Substitutions in a nanobody against charged multivesicular body protein

The target was a charged multivesicular body protein from Pentapetalae.

Target sequence: MNLFNKKPDPKEALRDSKRGMQNATRGLEKEIGALQQEEKKLVAEIKRTAKTGNEAATKILARQLIRLRQQIANLQGSRAQMRHAQSSVAVGLKGANKAMETMNKWRLKSK

Starting nanobody, numbered sequentially along the chain: DVQLQASGGGSVQAGGSLRLSCVASQNLSGYDFVGWYRQVPGSQRERVALIIAGLALYAGSVEGRFTISRDNAKNSIYLQMNNLKPEDSAVYYCRAESSRDYWGQGTQVTVSS

All structures and binding outcomes described here were computed rather than measured.

The first step, L50K/A53S in CDR2, lowered predicted affinity sharply. Binder Leu50 had grazed target Glu55, while Ala53 had rested against target Ala62 and Ile66, its backbone hydrogen-bonded to Arg69. The variant had no reliable pose. Added polarity may have been unwelcome, but neither substitution was tested alone.

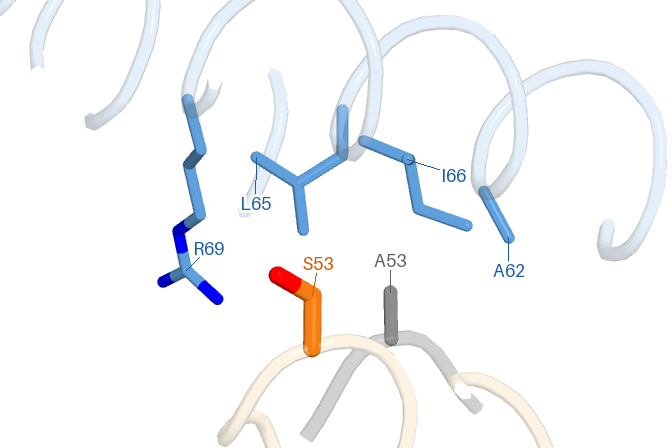
A53S is shown with the old side chain in gray, the new one in orange, and target Ala62, Leu65, Ile66 and Arg69 in blue. Each close-up shows one of several predicted models, with close polar atoms joined by dashes; the text counts only contacts that most of the models share.

With D32H/L55V/A56T/L57I, predicted affinity rose, and the variant replaced the starting nanobody as the working design. Binder Val55 kept leucine's contacts with target Val43 and Ile46 but exchanged Leu65 for Lys47. The binder's His32 still met target Ile66, its Ile57 still met Lys47 and Ala50, and its Thr56 now brushed Lys47. Compact, beta-branched side chains may suit this helical surface, although the gain could not be assigned to one substitution.

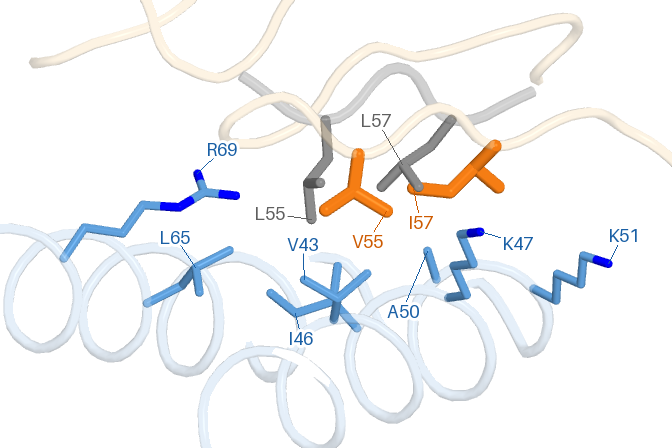
L55V and L57I are shown with target Val43, Ile46, Lys47, Ala50 and Leu65.

R95S, in CDR3, made predicted affinity fall. Binder Arg95 had formed a salt bridge with target Glu55 while lying near the like charge of Lys59. The much shorter serine made no lasting contact, suggesting that the bridge was worth more than any relief from repulsion.

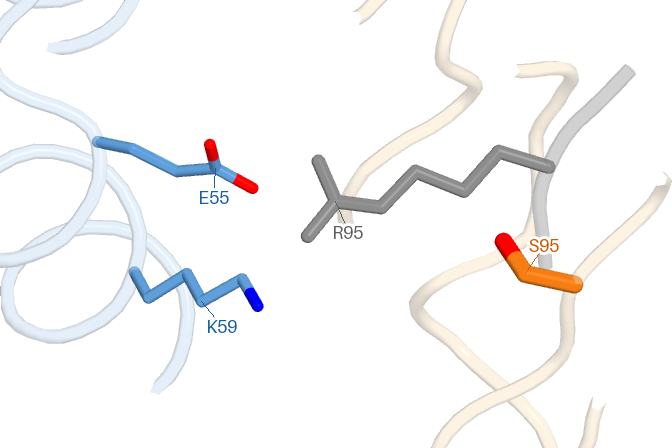
R95S is shown with target Glu55 and Lys59.

Predicted affinity rose with L28I/I52V, and both substitutions were carried forward. Binder residue 28 had no persistent target contact in either form. At binder position 52, isoleucine had lain against target Thr58, whereas valine met both Thr58 and Ile46. Binder Ile57 also gained target Lys51. The smaller side chain may have let CDR2 settle more closely, though an indirect contribution from L28I remained possible.

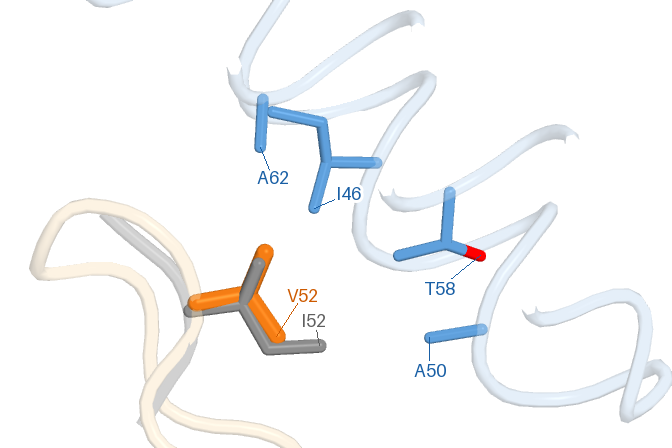
I52V is shown with target Ile46, Ala50, Thr58 and Ala62.

E97S raised predicted affinity and joined the working design. Binder Glu97 had leaned on target Lys59 and formed a salt bridge with it. Serine made a hydrogen bond instead, and the backbone of binder Ser98 added another to the same lysine. Elsewhere, binder Glu63 lost its salt bridge with target Lys51. Exposed ion pairs often yield little once the cost of shedding water is paid, so a small polar residue that gave Lys59 access to the backbone may have been the better partner.

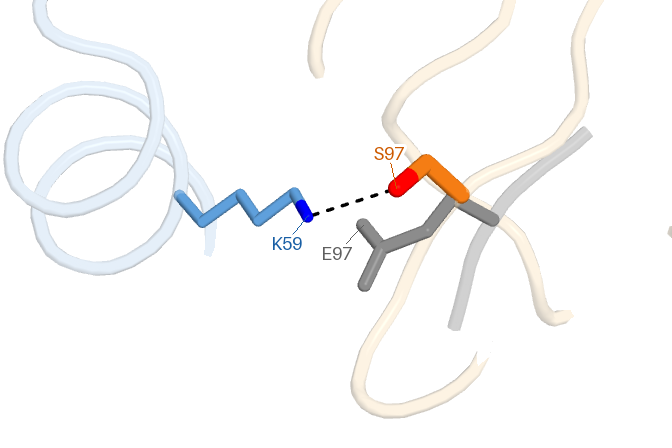
E97S is shown with target Lys59.

After I57W/R95L, predicted affinity fell steeply. No dependable pose emerged. Leucine could not reproduce the salt bridge from binder Arg95 to target Glu55, and tryptophan may have been too large for the place binder Ile57 occupied against target Lys47, Ala50 and Lys51.

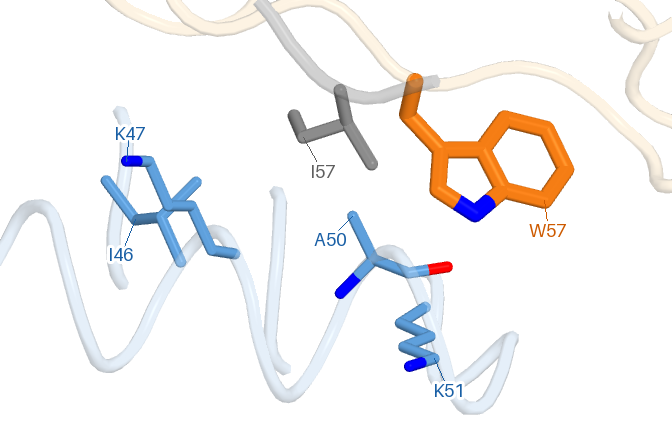
I57W is shown with target Ile46, Lys47, Ala50 and Lys51.

The combination V52F/A53V/I57M/R95Q also brought a large fall in predicted affinity, and the binder could not be placed with confidence. It enlarged binder Val52, which had faced target Ile46 and Thr58, and binder Ala53, which had faced Ala62 and Ile66. Crowding was plausible, but so was harm from losing the branched shape at binder position 57 or the charge at 95.

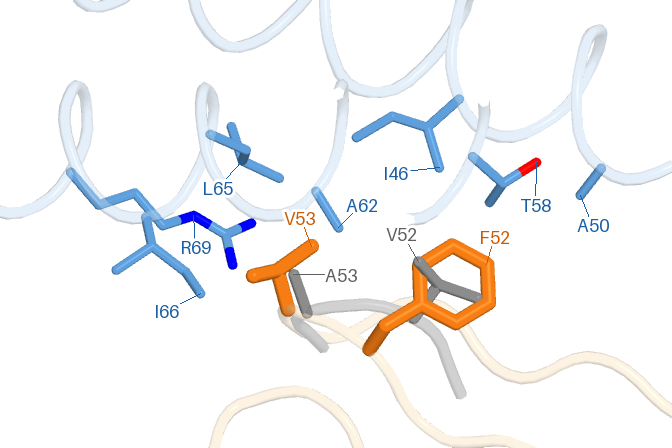
A53V and V52F are shown with target Ile46, Thr58, Ala62 and Ile66.

I57F alone sent predicted affinity far down. Binder Ile57 had spanned target Lys47, Ala50 and Lys51, whereas phenylalanine retained only Ala50. The hydrocarbon stems of lysines offer a nonpolar surface, and a broad, flat ring apparently fitted between them less well than isoleucine did.

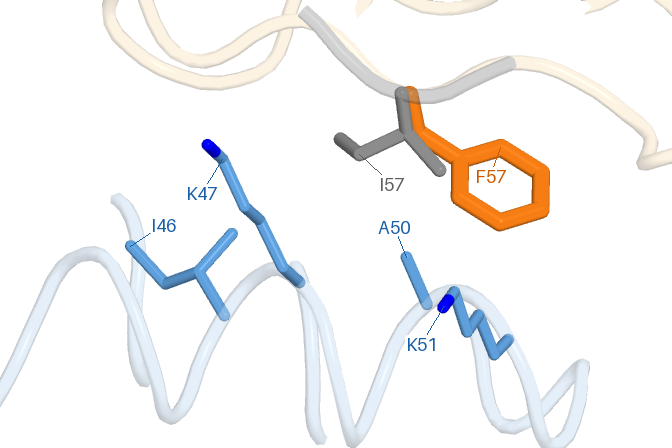
I57F is shown with target Ile46, Lys47, Ala50 and Lys51.

The next step, G54P/I57L, lowered predicted affinity greatly. Binder Leu57 kept all of isoleucine's partners, and Pro54 pressed against target Val43 and Arg69, where glycine had only skimmed Arg69. However, neighboring binder Ala53 lost its contacts with target Ala62 and Ile66 and its backbone hydrogen bond to Arg69. Proline restricts the backbone far more than glycine and may have reshaped the CDR2 turn, although its effect was not isolated.

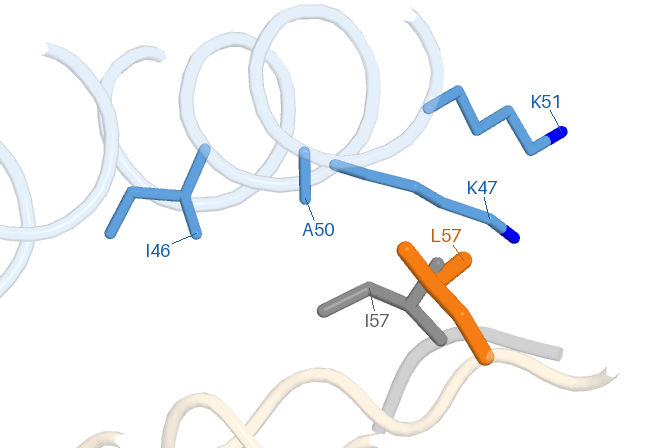
I57L is shown with target Ile46, Lys47, Ala50 and Lys51.

R95Y caused a steep fall in predicted affinity. The binder traded its salt bridge to target Glu55 for a tyrosine hydrogen bond to Lys59. Binder Asp101 also paired with that lysine, but the binder's Ser98, Val55 and Ile57 lost target Lys59, Ile46 and Lys51, respectively. As with serine, the result suggested that the charged link to Glu55 was hard to replace.

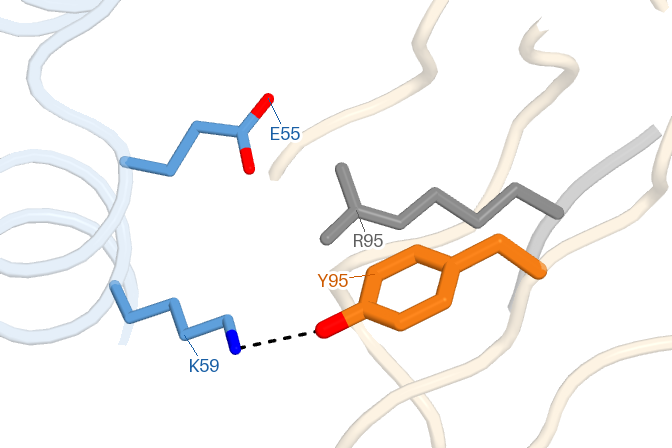
R95Y is shown with target Glu55 and Lys59.

With V55Y/S97W, predicted affinity fell far below that of the working design, and the pose was uncertain. Binder Val55 had nestled among target Val43, Ile46 and Lys47, and binder Ser97 had hydrogen-bonded to Lys59. Either site may have lacked room for an aromatic ring.

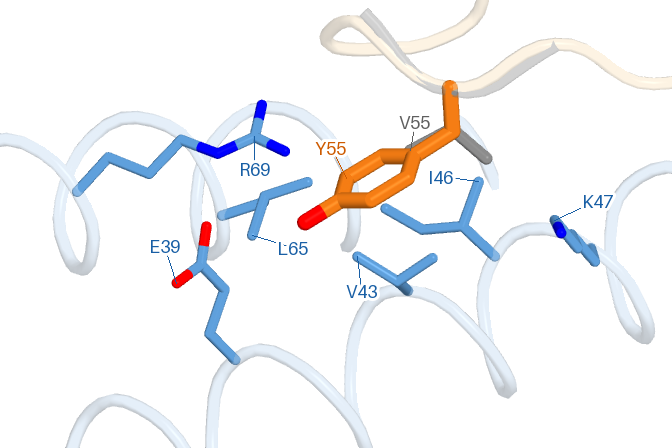
V55Y is shown with the variant laid onto the earlier design's pose, near target Val43, Ile46, Lys47 and Leu65.

F33D, in CDR1, cut predicted affinity severely and left no credible pose. The ring of binder Phe33 had covered target Glu55, Thr58 and Lys59. Aspartate removed that broad nonpolar surface and would have put a negative charge near Glu55, both likely penalties.

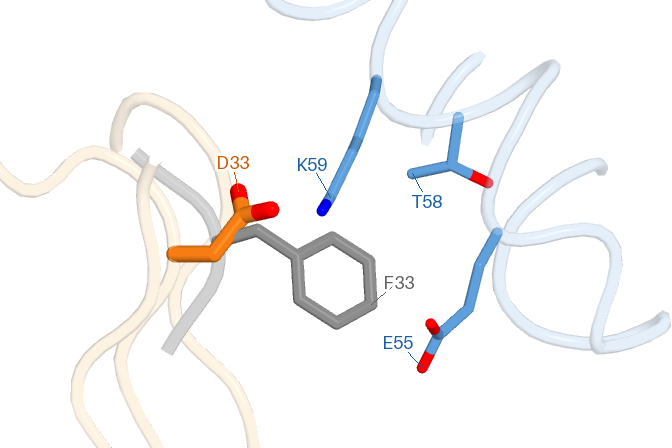
F33D is shown with target Glu55, Thr58 and Lys59.

Under F33H/I57P, predicted affinity again dropped heavily. The binder adopted a different pose, with its His33 against target Gly27 and its Pro57 against target Leu35 and Gln71. Neither position retained its former partners, so the new contacts probably reflected a loss of fit at the original site.

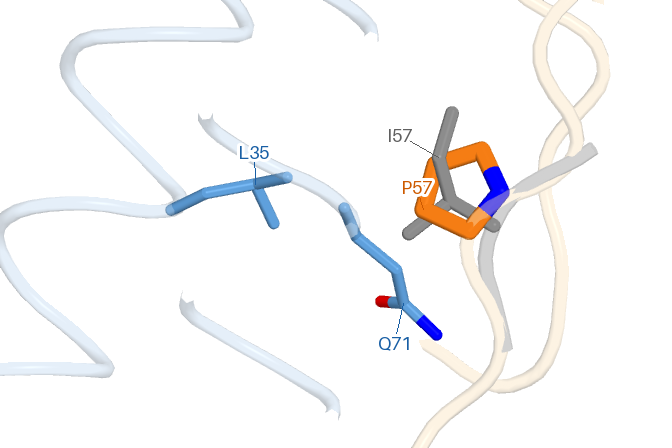
I57P is shown with the old binder laid onto the new pose, near target Leu35 and Gln71.

A53L/T56Y/R95Y/S97E produced a large fall in predicted affinity, along with a shifted pose. Binder Leu53 retained target Ile66 and Arg69 but lost Ala62, while Tyr56, like threonine, only brushed target Lys47. Binder Tyr95 gave up target Glu55 for Lys59, and binder Phe33 slid away from Glu55 and Thr58. New salt bridges from binder Glu97 to target Lys59 and Arg63 evidently did not compensate. Because R95Y had been very costly alone, the other substitutions were hard to judge.

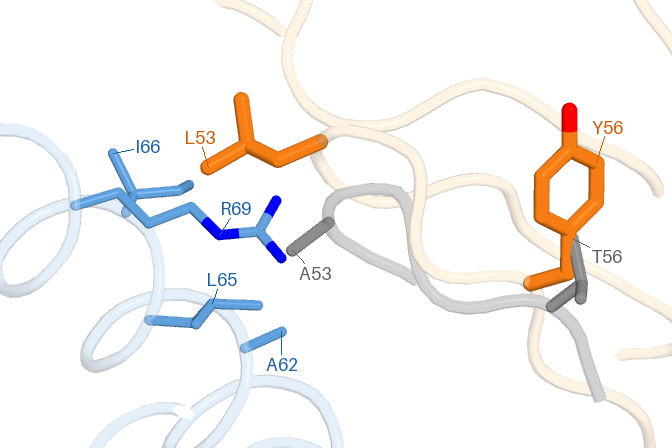
A53L and T56Y are shown with target Ala62, Leu65, Ile66 and Arg69.

V34L left predicted affinity essentially unchanged and was not kept. Neither side chain at this binder position made sustained contact with the target. Binder Tyr37 lost its hydrogen bond to target Glu55, hinting that this bond mattered less than the salt bridge to the same glutamate.

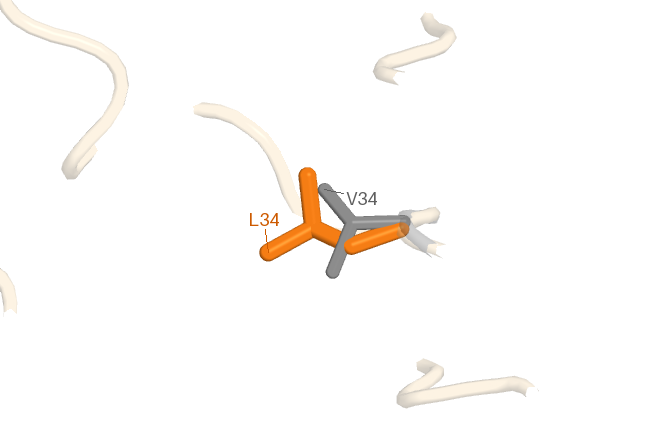
V34L is shown with no target residue close enough to be drawn.

F33W/V52A/T56Q/S97D lowered predicted affinity. Binder Trp33 kept phenylalanine's partners, and Gln56 stayed in glancing contact with target Lys47. Binder Ala52, however, lost target Ile46 and Thr58 and scarcely reached Ala62. Binder Asp97 formed a salt bridge with target Lys59, while the backbone bond from binder Ser98 disappeared. Too little bulk at 52 or the return of an acid at 97 could each have contributed.

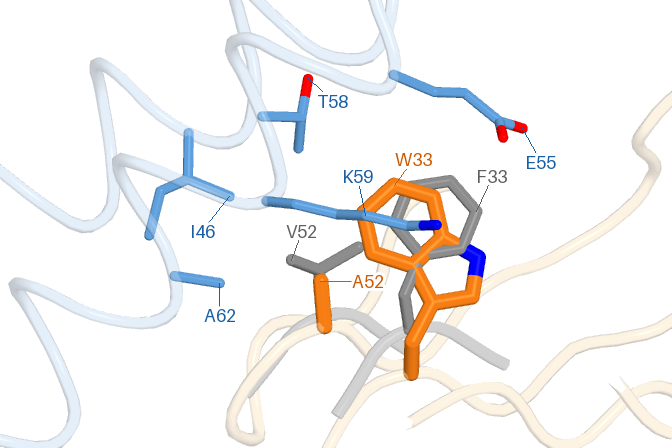
F33W and V52A are shown with target Ile46, Glu55, Thr58, Lys59 and Ala62.

Following V52I/A53Q/V55D/Y58E, predicted affinity plunged, and no trustworthy pose was found. Binder Val55 and Ala53 had faced largely nonpolar patches around target Ile46 and Ile66, where burying aspartate or glutamine would probably be costly. The variant also enlarged binder Val52 and replaced Tyr58, which had lightly touched target Lys51, so the causes could not be separated.

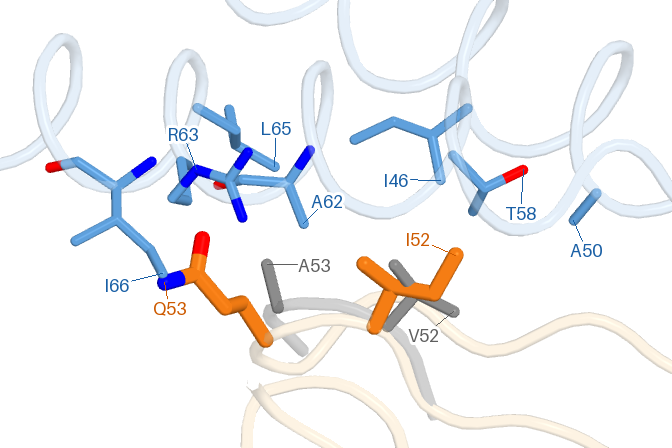
A53Q and V52I are shown with the variant laid onto the earlier design's pose, near target Ile46, Thr58, Ala62 and Ile66.

The best design overall carried L28I/D32H/I52V/L55V/A56T/L57I/E97S. Its predicted affinity was far above that of the starting nanobody, and its interface was modelled with moderate confidence.

Final sequence: DVQLQASGGGSVQAGGSLRLSCVASQNISGYHFVGWYRQVPGSQRERVALIVAGVTIYAGSVEGRFTISRDNAKNSIYLQMNNLKPEDSAVYYCRASSSRDYWGQGTQVTVSS

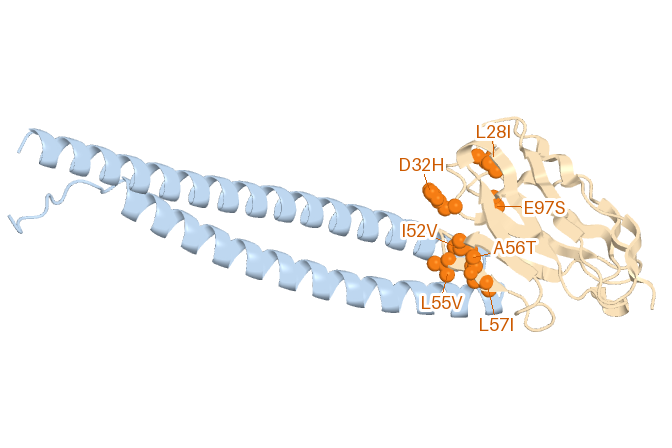
The whole final complex is shown with the target in pale blue, the binder in pale orange, and side chains that differ from the start as orange spheres.

Against this target, the predictions favored a compact, nonpolar CDR2. Binder Val52 lay against target Ile46 and Thr58, binder Ala53 against Ala62 and Ile66, binder Val55 against Val43, Ile46 and Lys47, and binder Ile57 against Lys47, Ala50 and Lys51. Around target Glu55 and Lys59, they favored a binder with a nonpolar aromatic ring at 33, arginine at 95 for the salt bridge, and a small, neutral hydrogen-bonding residue at 97.

The clearest things to avoid, each predicted from a single substitution, were aspartate at binder position 33, phenylalanine at 57, and serine or tyrosine at 95. Combined substitutions argued more tentatively against bulky or polar side chains at 52, 53 and 55, trimming position 52 to alanine, and proline in CDR2.